# A helical minibinder against an ATP synthase delta/epsilon domain

The starting design was a 94-residue, four-helix minibinder set against a Bacteroidota protein containing the N-terminal domain of the ATP synthase F1 delta/epsilon subunit.

Target sequence: MTVEIVTPEATLLSGEASQVLVPGSKSPFAMRENHQAIVSSLTPGVVKITRPNGEEVRVRISGNSVVEQHANRVVIVAQEAEMAE

Starting binder: GSKVSPKFIKWLEKAIKLLERLSPEDAKDLIILLITSMRRALTGEEDLRKKVDILDEEFKEFFRKAKSEEELKKAFKKFKKEFKELLEIIKKLQ

Here is the predicted structure of the unmutated complex.
Amino acid sequence: MTVEIVTPEATLLSGEASQVLVPGSKSPFAMRENHQAIVSSLTPGVVKITRPNGEEVRVRISGNSVVEQHANRVVIVAQEAEMAE
Amino acid sequence: GSKVSPKFIKWLEKAIKLLERLSPEDAKDLIILLITSMRRALTGEEDLRKKVDILDEEFKEFFRKAKSEEELKKAFKKFKKEFKELLEIIKKLQ
Repeated sequence: MTVEIVTPEATLLSGEASQVLVPGSKSPFAMRENHQAIVSSLTPGVVKITRPNGEEVRVRISGNSVVEQHANRVVIVAQEAEMAE
Repeated sequence: GSKVSPKFIKWLEKAIKLLERLSPEDAKDLIILLITSMRRALTGEEDLRKKVDILDEEFKEFFRKAKSEEELKKAFKKFKKEFKELLEIIKKLQ
């Protein structure tokens, strides 16, 4: 599965992921390989990306944001995003 | 600046196509994101940014007045059409 996090200016992050946990508008949810296709709005918060090797990457998003998963591709479109610890 | 990534433009195209498939609540958030993103992509294009600001005002007025699901669907078709036109302009500026 691939993940991309994009803003109006650039792609902040692009790479392989085994899991992507997002702050969904109703509740947090996780996306994994072969997850059903979804489009959902996100609240401001932290996206947690688990790489295939088990490493975790955290990205703080703010403003209005949306995620789409389709065909083992996760794309997060955020007004603002920055790497987090 | 006025320059946005090719992947962001591709996502905007896809997001515009998805407006009619989202719940009213999710579509509202996507419209706000589209307005904000297109306005940023048009930095330095004063007349076009004014057109986006007018669209933003129409959107806010629509959500204040809408009384039925059918009215919501009709308005989303109008916004989709206007967003498609703006996106084509943004693509030419890149």

Every structure and effect described here came from computational prediction, with nothing measured.

Two binder helices lay across the target's strands and adjoining loops. In helix 1, Phe8 rested on target Pro8, Trp11 rested on target Val77, and Lys14 formed a salt bridge with target Glu68. Binder Leu22, in the following loop, touched target Val39. Helix 2 offered Asp26 and Asp29 to target Ser41, and Leu30, Ile32 and Leu33 to the surface around target Asn64, Val66, Val77 and Gln79. Each binder mutant was compared with the incumbent, the best design up to that point.

## The polar contacts of helix 2

The first mutant was Asp26→Phe/Arg40→Asn. Asp26 had hydrogen-bonded to target Ser41, while Arg40 had paired with target Glu9 and bonded to the backbone of target Gln79. The mutant ranked lower and could not be placed on the target with confidence. Losing polar anchors at both ends of the helix may have been responsible, but the uncertain pose left this open.

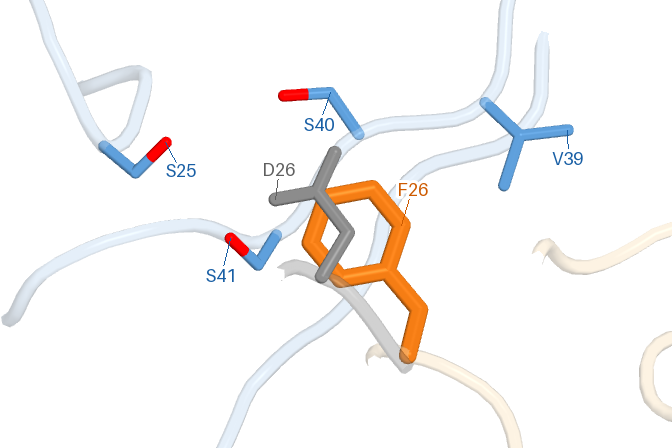
Asp26→Phe near target Val39, Ser40 and Ser41, with the old side chain gray, the new one orange and target residues blue. Each close-up shows one of several predicted models, with close polar atoms joined by dashes; the description keeps to bonds found in a majority of the models.

## Helix 1 along the target's first strand

In Trp11→Phe/Thr43→Lys, the tryptophan had leaned on target Val77, and the loop threonine had made no lasting contact. This pair was predicted to be advantageous and became the incumbent. Phe11 kept target Val77 and added Val6, Thr7 and Pro8, while Lys43 stayed out of the interface and binder Asp26 lost its hydrogen bond. The smaller ring plausibly fitted this largely nonpolar patch better, although it was not tested alone.

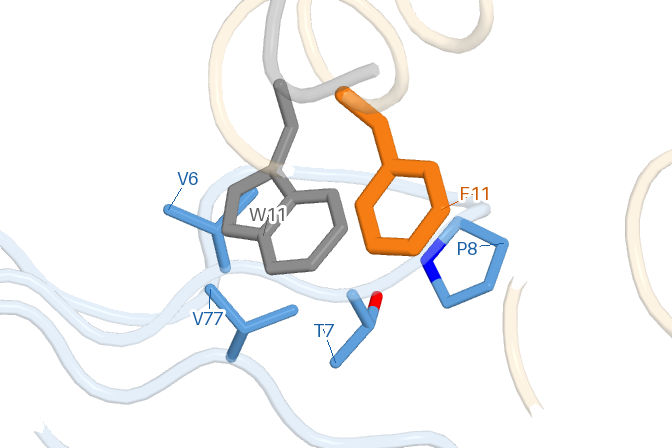
Trp11→Phe among target Val6, Thr7, Pro8 and Val77, with the old binder overlaid on the new pose.

Lys7→Asn/Leu18→Ile changed a lysine that grazed target Pro8 and Glu9 and a leucine that lay against target Glu68. It ranked far higher, and both replacements were kept. Asn7 hydrogen-bonded to the backbone of target Thr7, Pro8 and Thr11 and to the Thr11 side chain. Ile18 spread over target Val66, Glu68 and Val77, and binder Lys10 gained a salt bridge with target Glu4 and a hydrogen bond to target Thr11. A short amide can both donate and accept hydrogen bonds, which probably suited the exposed backbone of this turn, though the isoleucine may also have contributed.

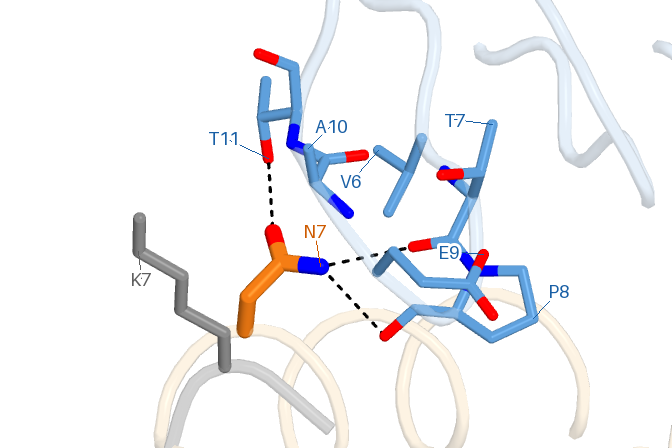
Lys7→Asn beside the target segment from Val6 to Thr11.

Next came Lys10→Tyr/Asp26→Pro/Glu45→His. Lys10 had held target Glu4 and Thr11, Asp26 had only brushed target Ser41, and Glu45 had lacked a stable partner. The combination was predicted to be tolerated, with no gain to displace the incumbent. Tyr10 hydrogen-bonded to target Glu4 and lay on target Val6, perhaps making up for the lost salt bridge. Pro26 met the target only lightly, and His45 made no persistent contact.

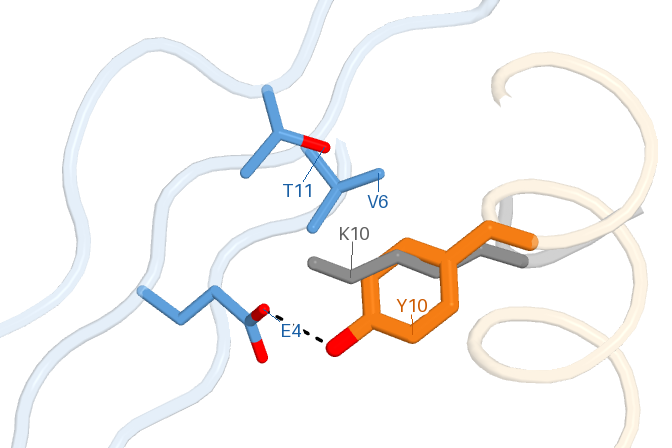
Lys10→Tyr with target Glu4, Val6 and Thr11.

## The middle of the interface and its surroundings

Glu25→Gly/Ile54→Ala shortened residues in helices 2 and 3, neither in regular contact with the target. The mutant ranked about level with the incumbent and was set aside. The new residues were equally uninvolved, which probably explained the lack of effect.

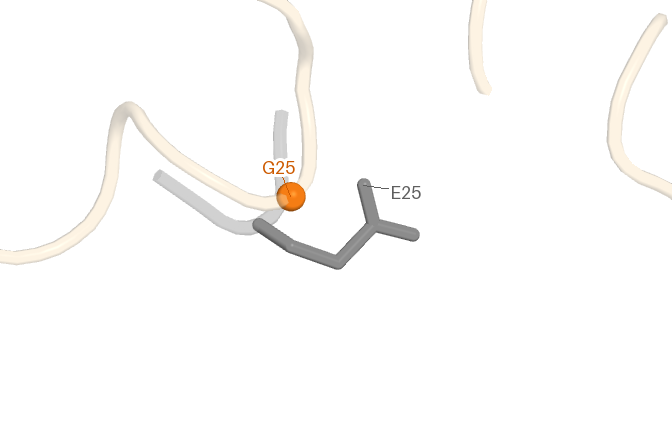
Glu25→Gly, with no target residue near enough to draw.

Lys14→Leu/Leu22→Ala/Ser37→Val altered three contact positions. Lys14 had by then paired with target Glu4 and touched target Val75, Leu22 had covered target Val39, and Ser37 had sat against target Pro8. Ranking higher, this mutant took over as incumbent. Leu14 packed against target Val6 and Val75, and Val37 stayed on target Pro8. Ala22 scarcely reached target Val39, but binder Ile18 now did. Matching nonpolar side chains to valines and a proline may have outweighed the lost salt bridge, though the three effects could not be separated.

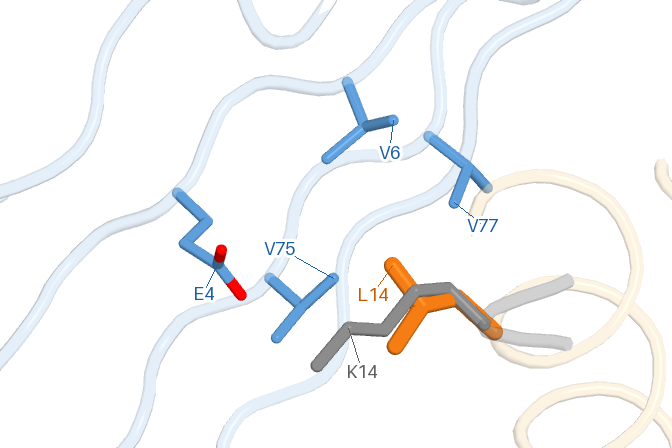
Lys14→Leu near target Glu4, Val6, Val75 and Val77.

Asn7→Lys/Arg21→Phe replaced the asparagine bonded to the target turn and an arginine that paired with target Glu68 and lay on target His70. The prediction was that this would be damaging. Lys7 still touched target Glu9 and Ala10 but made none of the asparagine's hydrogen bonds, and Phe21 only skimmed target Val39 and Glu68. Either loss of polar contact could have accounted for the drop.

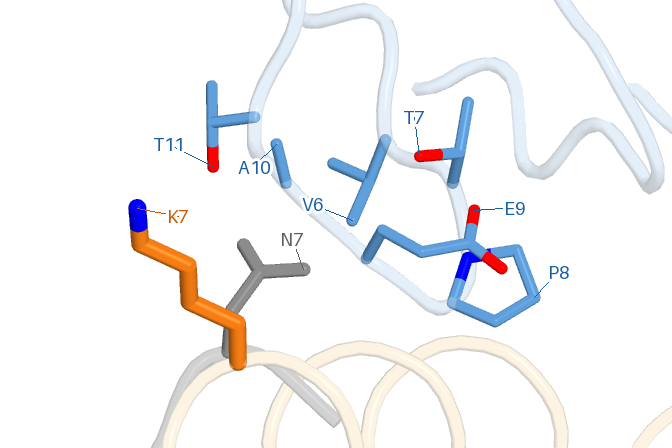
Asn7→Lys alongside target residues Val6 through Thr11.

Before Leu14→Ser/Glu25→Asp/Leu30→Met, Leu14 had covered target Val6 and Val75, Glu25 had grazed target Lys26, and Leu30 had rested on target Val66. This mutant ranked below the incumbent. Ser14 left both valines and barely reached target Val77, Asp25 had no lasting partner, and Met30 retained target Val66. The likeliest cause was that a small polar serine left a hydrophobic patch uncovered.

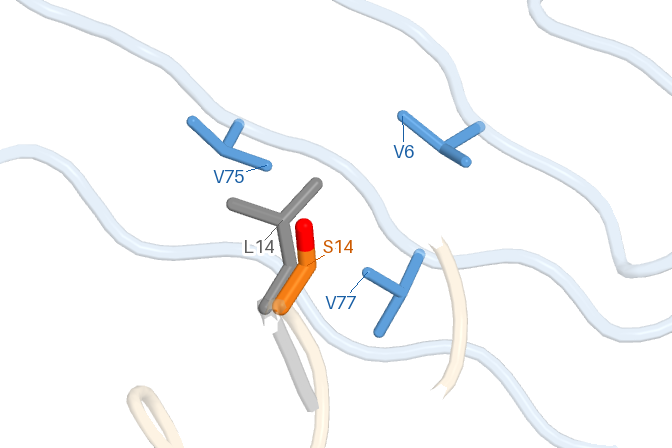
Leu14→Ser facing target Val6, Val75 and Val77.

## The turn at target Pro8 and its neighboring strands

Asn7→Asp/Leu33→Phe changed the residue hydrogen-bonded to target Thr7, Pro8 and Thr11, along with a leucine lying on target Asn64, Val77 and Gln79. It was predicted to be severely damaging. Asp7 stayed against target Glu9 and Ala10 but lost the hydrogen bonds, while Phe33 kept the leucine's partners and added target Ala78. Aspartate resembles asparagine in shape, but its charged side chain cannot donate to backbone carbonyls and would sit near the acidic target Glu9. That offered a likely explanation, without excluding crowding by Phe33.

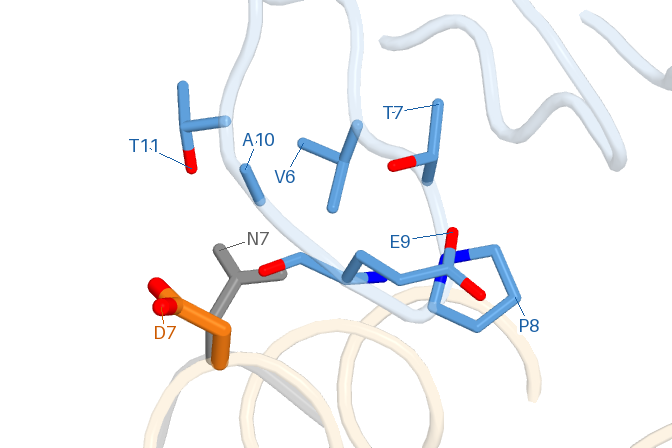
Asn7→Asp at the target stretch spanning Val6 to Thr11.

Lys10→Phe/Phe11→Ile exchanged the lysine bonded to target Glu4 and Thr11 and the ring seated on target Val6, Thr7, Pro8 and Val77. A lower ranking followed. Ile11 kept all those neighbors, but Phe10 traded polar bonds for packing on target Val6 and Val75, and binder Asn7 lost part of its backbone bonding. Unlike lysine or tyrosine, phenylalanine had no polar group to offer target Glu4, which may have mattered, as may the smaller surface of isoleucine.

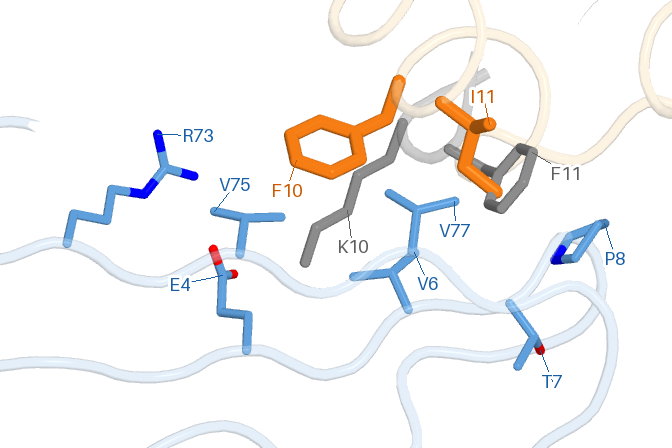
Phe11→Ile and Lys10→Phe amid target Glu4, Val6, Pro8, Val75 and Val77.

## The start of helix 2 and the helices behind

In Asp26→Pro/Lys80→Arg, the aspartate had only faintly touched target Val39, Ser40 and Ser41, and the helix 4 lysine had stood clear of the target. Predicted to be advantageous, the pair went forward as the new incumbent. Pro26 packed on target Val39 and Ser40, binder Ala22 closed onto target Val39, and Arg80 remained outside the interface. Proline often suits the first turn of a helix and may have fitted snugly here. It had brought no net gain in an earlier combination, however, so any benefit seemed to depend on context.

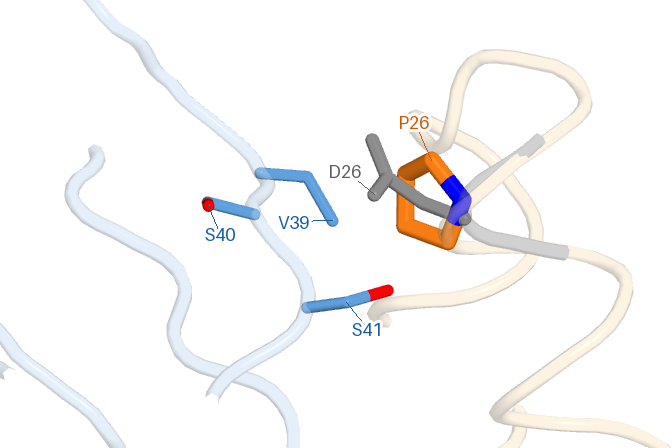
Asp26→Pro next to target Val39, Ser40 and Ser41.

Lys10→Tyr/Glu58→Met again replaced the partner of target Glu4 and Thr11, this time with a helix 3 residue that had no steady contact. The ranking hardly moved, and the incumbent stayed. Tyr10 hydrogen-bonded to target Glu4 and Arg73 and packed on target Val6, while Met58 contributed no contact. A hydroxyl plus a ring again appeared to be a fair substitute for lysine's charge.

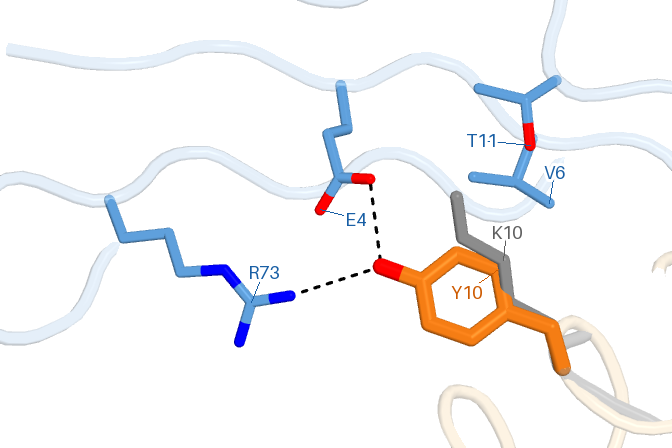
Lys10→Tyr near target Glu4, Val6, Thr11 and Arg73.

## The face over the target's valines

Lys10→Pro/Leu14→Phe removed the same lysine, bonded to target Glu4 and Thr11, and the leucine on target Val6 and Val75. This mutant ranked far lower. Pro10 made no stable contact, and binder Asn7 lost its bonds to the backbone of target Pro8 and Thr11. Phe14 kept both valines and reached target Arg73. Proline within a helix interrupts backbone hydrogen bonding, so it may have displaced Asn7 as well as abandoning target Glu4. The larger Phe14 could have shared the blame.

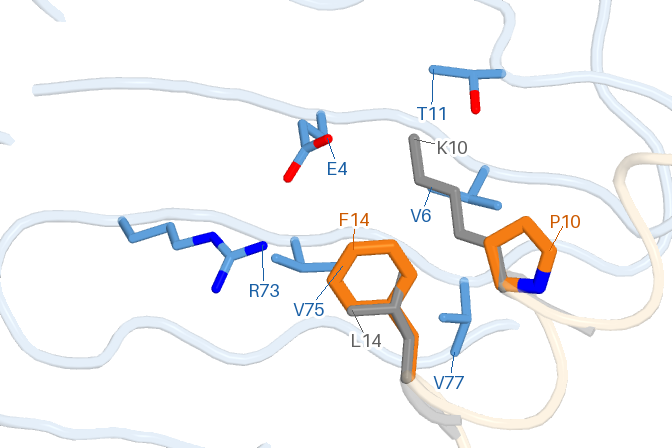
Leu14→Phe and Lys10→Pro with target Glu4, Val6, Thr11, Arg73 and Val75.

With Phe11→Tyr/Leu33→Ser, the outgoing ring had contacted target Val6, Thr7, Pro8 and Val77, and the leucine target Asn64 and Gln79. The change was predicted to be damaging. Tyr11 kept the same partners, while Ser33 hydrogen-bonded to the backbone of target Asn64 and still touched target Gln79. The contacts alone did not explain the decline, though an unpaired tyrosine hydroxyl or the loss of leucine's bulk might have been costly.

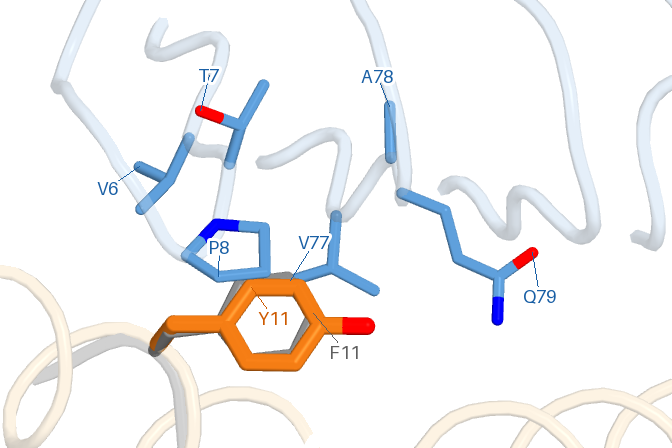
Phe11→Tyr among target Val6, Thr7, Pro8, Val77, Ala78 and Gln79.

## The rest of the bundle

Leu12→Val/Glu20→Ala involved two helix 1 residues with no regular target partners. It was predicted to be tolerated but no better, and was not kept. Neither new residue engaged the target, and small shifts around binder Asn7, Phe8 and Phe11 apparently had little net effect.

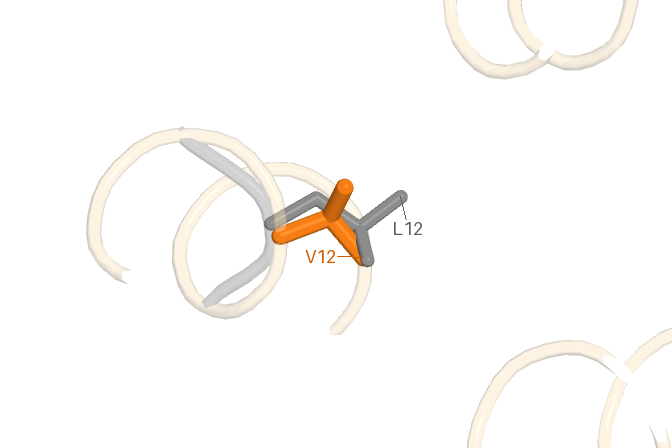
Leu12→Val, with no target residue within drawing range.

Phe79→Tyr/Glu88→Ala changed two helix 4 residues that also lacked steady contacts. This mutant ranked alongside the incumbent, which was retained. Both new side chains stayed away from the target, consistent with the neutral result.

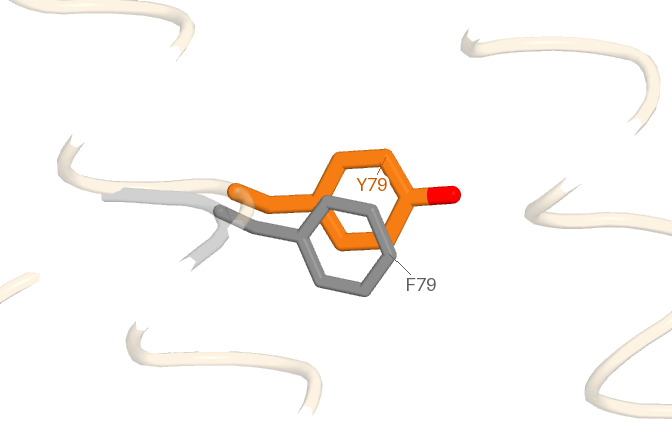
Phe79→Tyr, too far from the target for any of its residues to be drawn.

## The resulting design and the target's preferences

The best design was the incumbent established by Asp26→Pro/Lys80→Arg. It also carried Lys7→Asn, Trp11→Phe, Lys14→Leu, Leu18→Ile, Leu22→Ala, Ser37→Val and Thr43→Lys. It ranked far higher than the start, and its interface was predicted with confidence.

Final binder: GSKVSPNFIKFLELAIKILERASPEPAKDLIILLITVMRRALKGEEDLRKKVDILDEEFKEFFRKAKSEEELKKAFKKFRKEFKELLEIIKKLQ

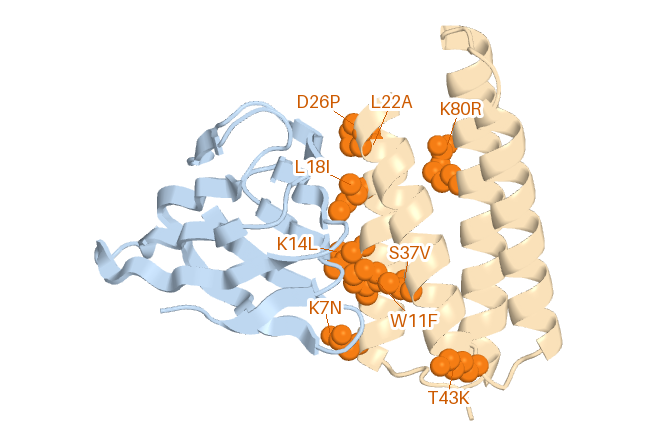
The final complex, with the target pale blue, the binder pale orange and side chains that differ from the start shown as orange spheres.

Since replacements always came in groups, each preference was an inference. The predictions favored a hydrophobic core on helix 1, with Phe11, Leu14 and Ile18 covering target Val6, Pro8, Val39, Val75 and Val77. Polar contacts framed it: Asn7 offered a neutral amide to the backbone around target Pro8, lysine or tyrosine at binder position 10 engaged target Glu4, and Arg21 paired with target Glu68. On helix 2, the favored design placed compact Pro26 on target Val39, polar Asp29 at target Ser41, and aliphatic Leu30, Leu33 and Val37 against target Val66, Asn64 and Pro8, respectively.

The predictions disfavored mutants with a charge at binder position 7, phenylalanine or proline at 10, isoleucine or tyrosine at 11, serine or phenylalanine at 14 or 33, or phenylalanine at 21 or 26. Mutants confined to positions outside the interface made little difference. Overall, they favored moderately sized nonpolar side chains over the target's valines, bordered by hydrogen bonds and salt bridges.